A tyrosine on a β-strand, surrounded by small residues and lying near a cluster of arginines, is the landmark of this site on a CP4-like integrase from Enterobacteriaceae. The starting binder is a helical minibinder of 91 residues.

Target sequence: MKLNARQVDTAKPREKAYQLADGAGLYLEVVPSGSRYWRMKYRFNGKEKRMAFGVYPAVSLAQARALRNKAKKKLAEGIDPSFAKK

Starting binder: QPSLAEALRDFLRYVGPDEMGGQLASQIAELIRFVPPGELDEFQRDFEREVRRQRRRIARSDDPDAARALRELDRATREARRLFRRLLRRR

Backbone model:
């Protein structure tokens, strides 16, 4: 299920950190302080890995989706996006 | 709602050495560009303090990615310092 901008903007902190998925590995992590972070779960060389895309709202939902798509392209090329050169 | 300094602190604490990669500099730069001009000096002081704390934490860790993470953090710090200089000059 995809997120919409309202869900991201109105996400409230809880006692423990939680995640809201957008699909294809992208999610918003909400921590108890109220900070919201974009991350992507992915697999590389048999390992499950995560990478961060930045802090909401400095990184918007649209920007986070673009970053996920770029990372997925690097994965298709056999490159770990966490350590890829720009 | 957390302050931008709190958001930076949380971000640097939640991004582990295995997650500190080539995008770290741009991630920090996006946050700096969000800071109101009148708050840049205070934010830079907070940034420098938090970077020192995280550099120490990574250096003490047994993480196999620690050396690489330190290099990426140092690169991001240098780029952030250049950005701070540019933005403060425009005031």

All structures here are computed, and every effect on binding is a prediction from the modelled interface rather than a measurement.

The binder lays its first helix against the target's strand around Tyr37. The following loop reaches target Arg39 and Arg50, and the second helix runs past target Ala52 to Ala58. Each mutant is made from the current lead, initially the starting binder, and its mutations are kept only if it is predicted to do better.

## Mutant 1: position 34

F34H is predicted to be harmful. Binder Phe34, in the second helix, rests against target Pro57 and Ala58, whereas the mutant has no reliable modelled pose. Histidine is smaller and more polar, so it may cover this nonpolar patch less well in the starting binder.

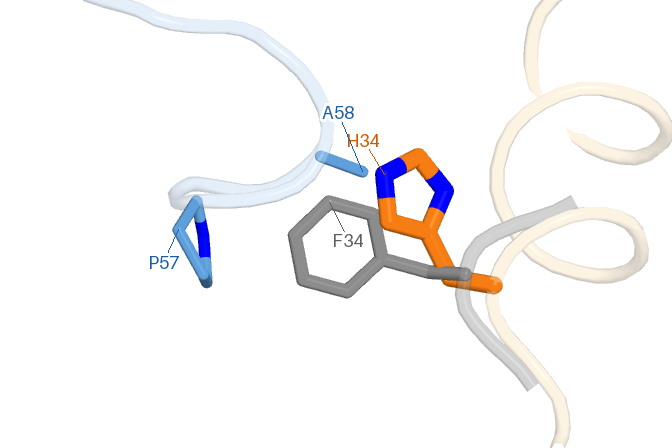
F34H beside target Pro57 and Ala58, with the old side chain in gray, the new one in orange and target residues in blue. Each close-up shows one of several predicted models, with close polar atoms joined by dashes; a bond that most other predictions lack is treated as absent in the text.

## Mutant 2: positions 19 and 34

E19D/F34Q is computed to be strongly unfavorable. In the lead, the loop residue Glu19 forms salt bridges with target Arg39 and Arg50. Aspartate keeps the charge but has less reach, while glutamine removes the ring lying on target Pro57 and Ala58. The complex becomes uncertain, and either mutation could be responsible.

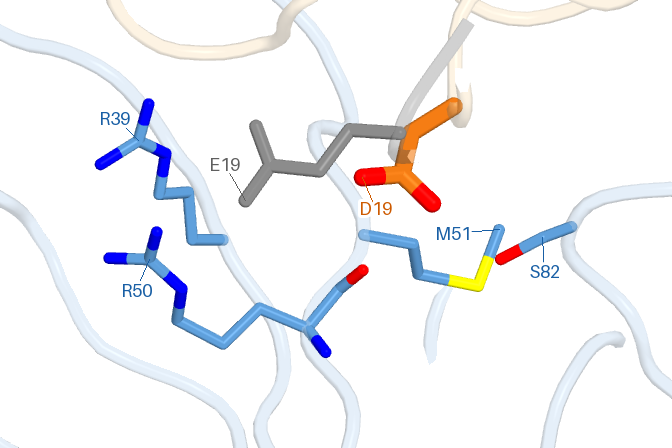
E19D, laid onto the lead's pose, near target Arg39 and Arg50.

## Mutant 3: position 15

V15A is predicted to diminish binding sharply. Binder Val15 only grazes target Arg39 and Ala52, yet with alanine no convincing arrangement emerges. Such light contacts hardly explain the loss; the branched side chain may help shape the loop after the first helix.

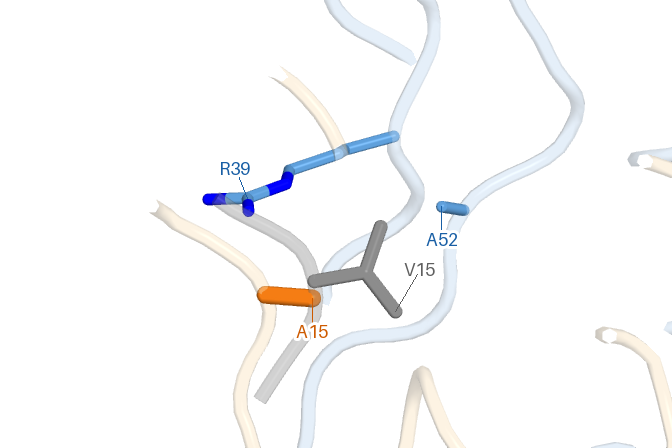
V15A next to target Arg39 and Ala52.

## Mutant 4: positions 10 and 19

D10E/E19K is predicted to be very damaging. Asp10, in the binder's first helix, hydrogen-bonds to target Ser33 and Ser35, and a longer glutamate may overshoot them. Lysine at position 19 would bring positive charge up to the target's arginines. Both are plausible reasons why the binder cannot be placed with confidence.

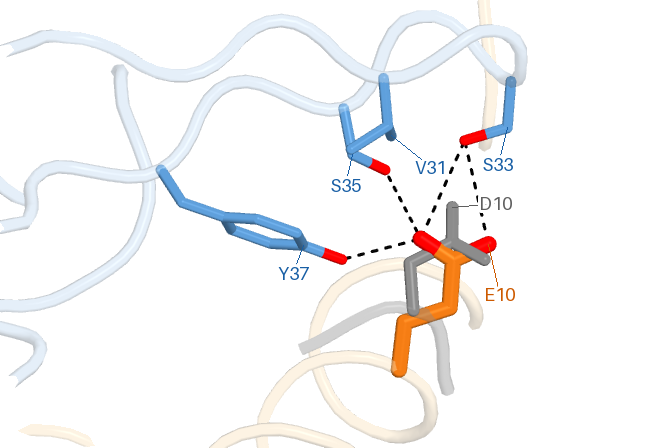
D10E among target Val31, Ser33, Ser35 and Tyr37.

## Mutant 5: positions 26 and 68

The prediction for S26W/R68L is that it greatly destabilizes the complex. Binder Ser26, in the second helix, has no consistent target partner, and Arg68, in the fourth, leans on target Phe83. Tryptophan may crowd the interface, or leucine may fall short of that ring, but the model is too uncertain to tell.

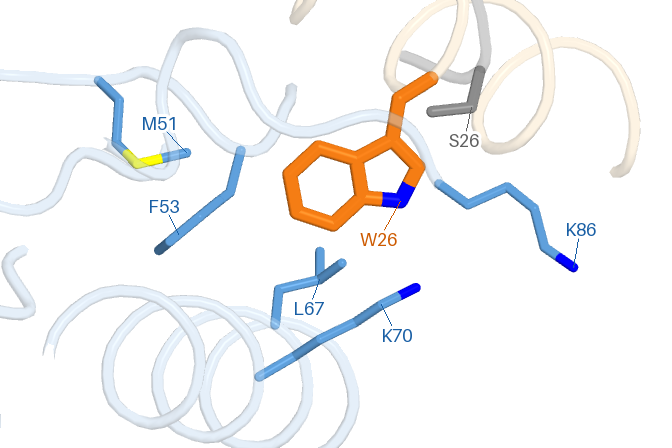
S26W with target Met51, Phe53, Leu67, Lys70 and Lys86.

## Mutant 6: position 10

D10N alone is predicted to be highly damaging, and leaves the binder's placement unresolved. Asparagine nearly matches aspartate in shape, but is neutral and swaps an accepting oxygen for a donating amide group. This suggests that the hydroxyls of target Ser33 and Ser35 are best served by a carboxylate.

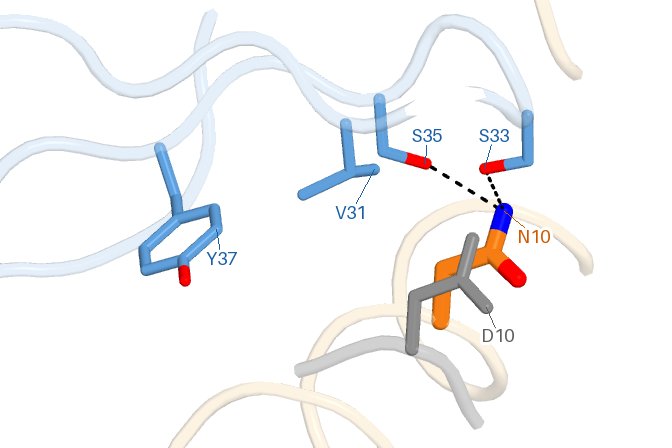
D10N facing target Ser33, Ser35 and Tyr37.

## Mutant 7: positions 10 and 68

D10M/R68I is computed to be very unfavorable, with no dependable pose. Methionine cannot reproduce Asp10's hydrogen bonds to the target serines, and isoleucine shortens the side chain that meets target Phe83. Given the D10N result, the first mutation could suffice, so little is learned about the second.

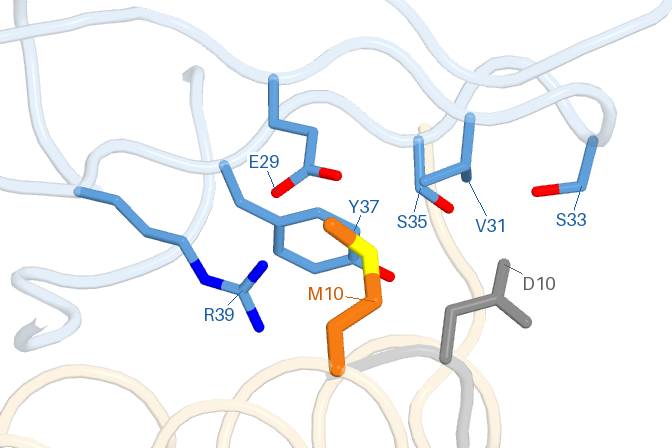
D10M, superimposed on the lead's pose, near target Val31, Ser33, Ser35 and Tyr37.

## Mutant 8: positions 19 and 31

E19D/L31V is predicted to diminish binding severely. It shortens both the acid that pairs with the target's arginines and binder Leu31, which brushes target Ala58. Valine also suits a helix less well than leucine does. Without a trustworthy model of the complex, these effects cannot be separated.

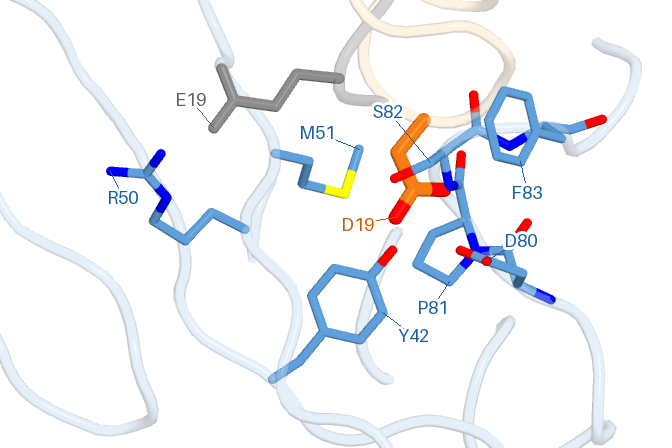
E19D, placed on the lead's pose, with target Arg50, Met51, Ser82 and Phe83.

## Mutant 9: positions 10 and 27

D10W/Q27H is predicted to be very harmful. Binder Gln27, in the second helix, hydrogen-bonds to the backbone of target Ala52 and lies against target Phe53. A rigid histidine may miss that bond, while tryptophan puts a bulky ring where Asp10 meets the serines. No clear binding mode remains.

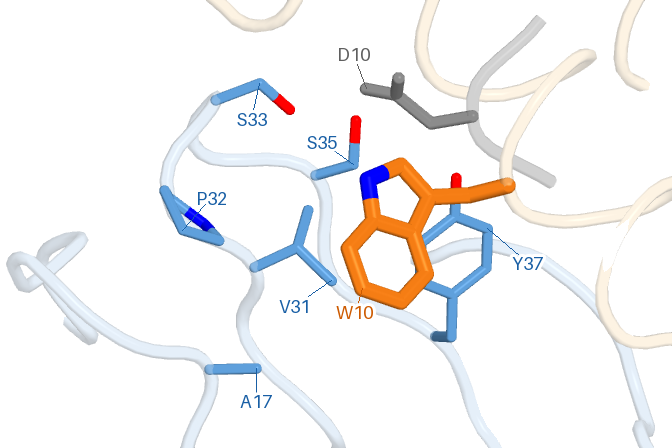
D10W beside target Val31, Pro32, Ser33, Ser35 and Tyr37.

## Mutant 10: positions 20 and 34

M20F/F34Q is computed to be unfavorable. The binder's loop residue Met20 has only glancing contact with target Phe83. A phenylalanine might pair with that ring, but the uncertain model gives no evidence of it, and Gln34 offers less nonpolar surface to target Pro57 and Ala58.

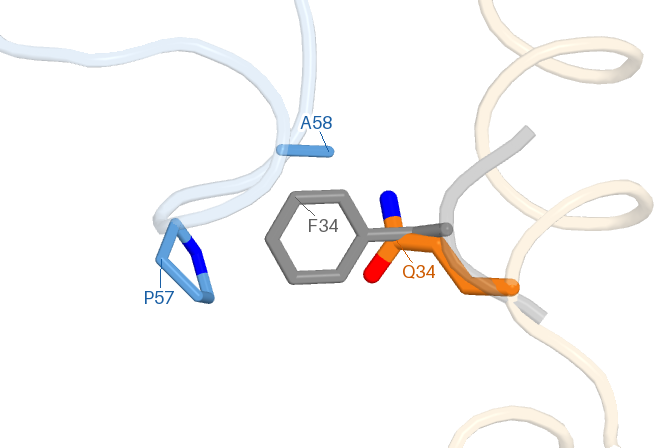
F34Q opposite target Pro57 and Ala58.

## Mutant 11: position 19

On its own, E19Q is predicted to destabilize the complex, whose geometry is no longer well defined. Glutamine has the length of glutamate but cannot form salt bridges with target Arg39 and Arg50. The negative charge therefore appears to matter here.

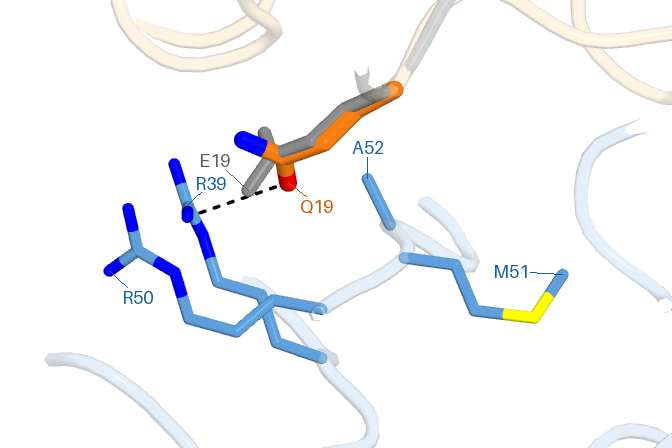
E19Q near target Arg39 and Arg50.

## Mutant 12: positions 20 and 31

M20A/L31F is predicted to be severely damaging, and the binder finds no settled position. Alanine trims the side chain near target Phe83, and phenylalanine adds bulk near target Ala58. Both original contacts are faint and do not account for so large an effect.

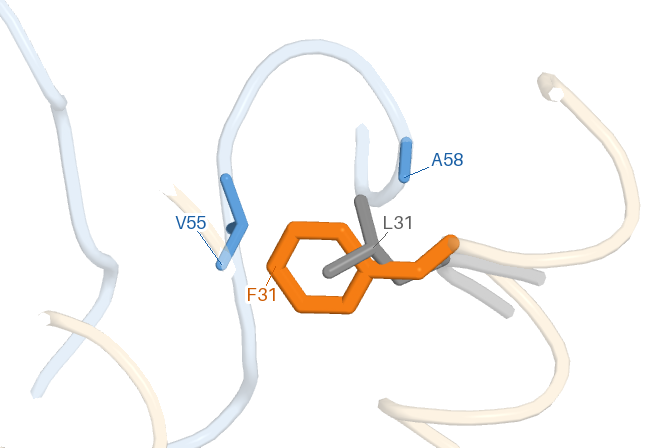
L31F, overlaid on the lead's pose, near target Val55 and Ala58.

## Mutant 13: positions 2 and 26

P2S/S26N is predicted to diminish binding. Binder Pro2 sits against target Gly34 and Ser35, and serine gives up its rigid, nonpolar ring. Asparagine, at the otherwise unengaged position 26, is a poor helix former. The docking becomes doubtful, and either mutation might contribute.

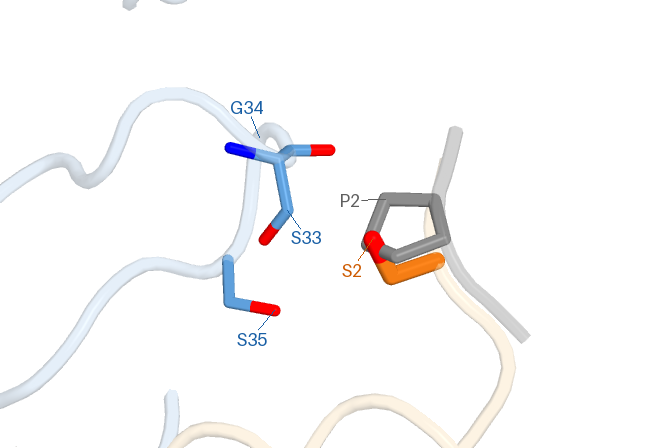
P2S alongside target Ser33, Gly34 and Ser35.

## Mutant 14: positions 27 and 68

Q27Y/R68E is predicted to be harmful, so the starting binder remains the current lead. Tyrosine removes the amide that bonds to the backbone of target Ala52, and glutamate reverses the charge beside target Phe83. No credible pose shows what either new residue does.

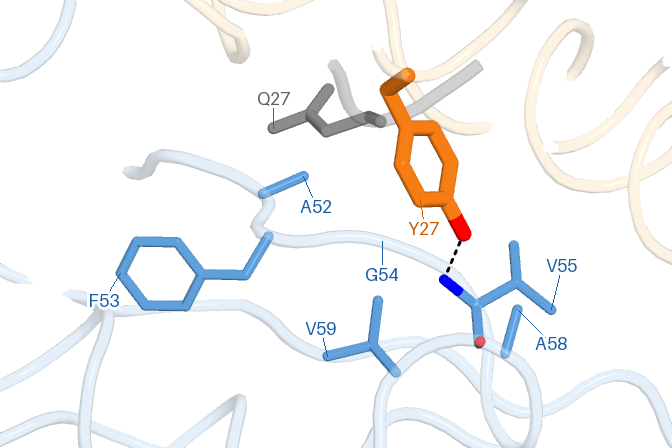
Q27Y near target Ala52, Phe53, Gly54 and Val55.

## Mutant 15: positions 7 and 11

A7M/F11Y is predicted to boost binding greatly and becomes the current lead. Both positions lie on the same face of the first helix. Ala7 only skims target Ser35, Tyr37 and Val55, while the longer Met7 packs against target Val55 and Pro57.

Like Phe11, Tyr11 nestles among target Tyr37, Ala52, Gly54 and Val55. It gains a hydrogen bond to the backbone of Gly54, presumably through its hydroxyl, although the earlier backbone hydrogen bond with Tyr37 is no longer seen. Binder Gln27 now also touches target Gly54. Fuller packing and the new polar contact probably explain the gain, but neither mutation is tested alone.

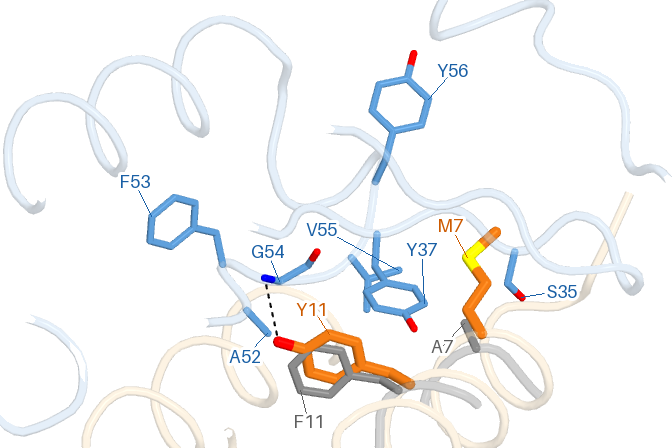
F11Y and A7M with target Tyr37, Ala52, Gly54 and Val55.

## Mutant 16: positions 19 and 31

Against the new lead, E19D/L31Y is computed to be strongly unfavorable and is discarded. Aspartate again shortens the reach toward the target's arginines, and tyrosine is much larger than Leu31, which lightly touches target Val55 and Ala58. The pose is unreliable. Every mutant containing E19D does far worse than its lead, though each carries a second mutation.

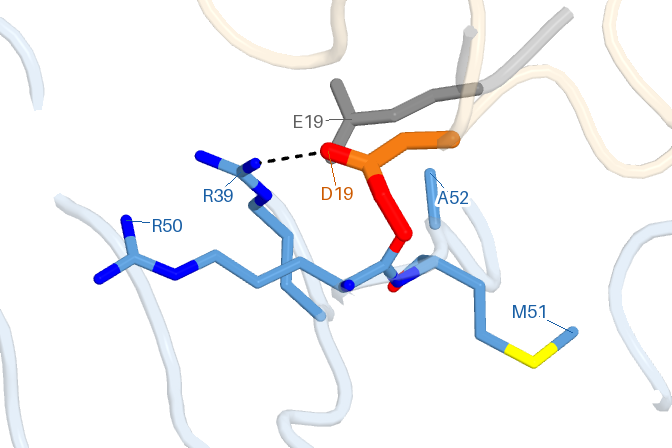
E19D by target Arg39 and Arg50.

## Mutant 17: position 4

L4Y is predicted to be helpful and joins the current lead. Neither leucine nor tyrosine at this first-helix position holds a lasting contact with the target, and binder Met7 even loses its contact with target Pro57. The interface does not explain the improvement, which might arise within the binder's own fold.

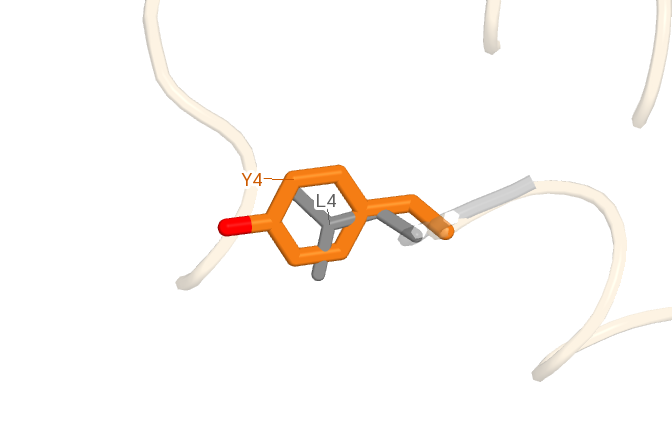
L4Y, with no target residue close enough to be drawn.

## Mutant 18: positions 6 and 34

E6Q/F34H is predicted to be advantageous and is kept. Binder Glu6 has little contact with target Ser35, whereas the neutral Gln6 rests on target Ser33. His34 keeps Phe34's contact with target Ala58 but leaves target Pro57, which binder Met7 regains. Binder Glu30 and Leu31 now pack against target Ala58 and Val55, respectively.

F34H alone is predicted to harm the starting binder. Met7 may now cover for the smaller ring, or E6Q may outweigh a continuing cost. Either way, a mutation rejected in one background can be part of a better design in another.

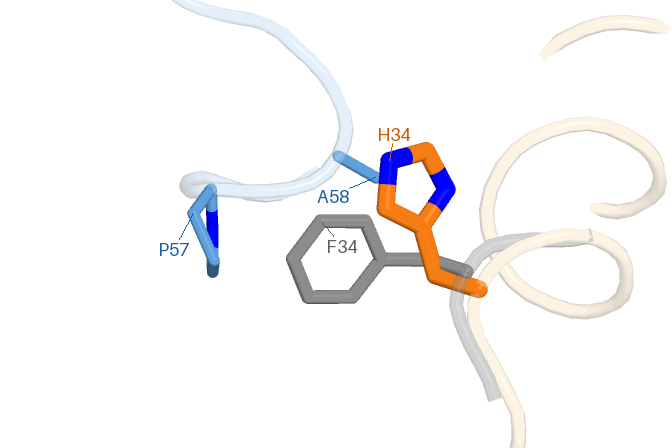
F34H in this later background, beside target Pro57 and Ala58.

## The resulting design

The best design carries L4Y/E6Q/A7M/F11Y/F34H. It is predicted to bind far better than the starting binder, with a confidently modelled interface.

Final binder: QPSYAQMLRDYLRYVGPDEMGGQLASQIAELIRHVPPGELDEFQRDFEREVRRQRRRIARSDDPDAARALRELDRATREARRLFRRLLRRR

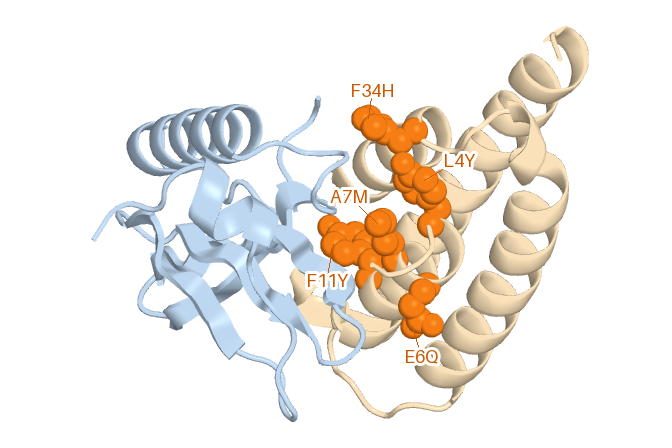
The whole final complex, with the target in pale blue, the binder in pale orange and side chains that differ from the start as orange spheres.

The predictions favor a short acid at binder position 10 for target Ser33 and Ser35, and glutamate at 19 for target Arg39 and Arg50. Between them, they favor tyrosine at 11, packed by target Tyr37 and bonded to the Gly54 backbone, together with methionine at 7 over target Val55 and Pro57. Valine is preferred to alanine at 15, and tyrosine to leucine at 4, for reasons the contacts leave unclear.

Binder Tyr14 against target Val31 and Tyr37, Gln27 at the target's Ala52 backbone, and Gly22 at the target's Ser82 backbone also support the modelled interface, though none is tested alone. At its edge, binder Gln6 and His34 are favored as a pair in the improved background.

The clearest things to avoid are neutralizing binder Asp10 or Glu19 and shrinking Val15. Resizing either acid, replacing Leu31, Gln27 or Arg68, and enlarging Ser26 are also disfavored, but only on the evidence of double mutants.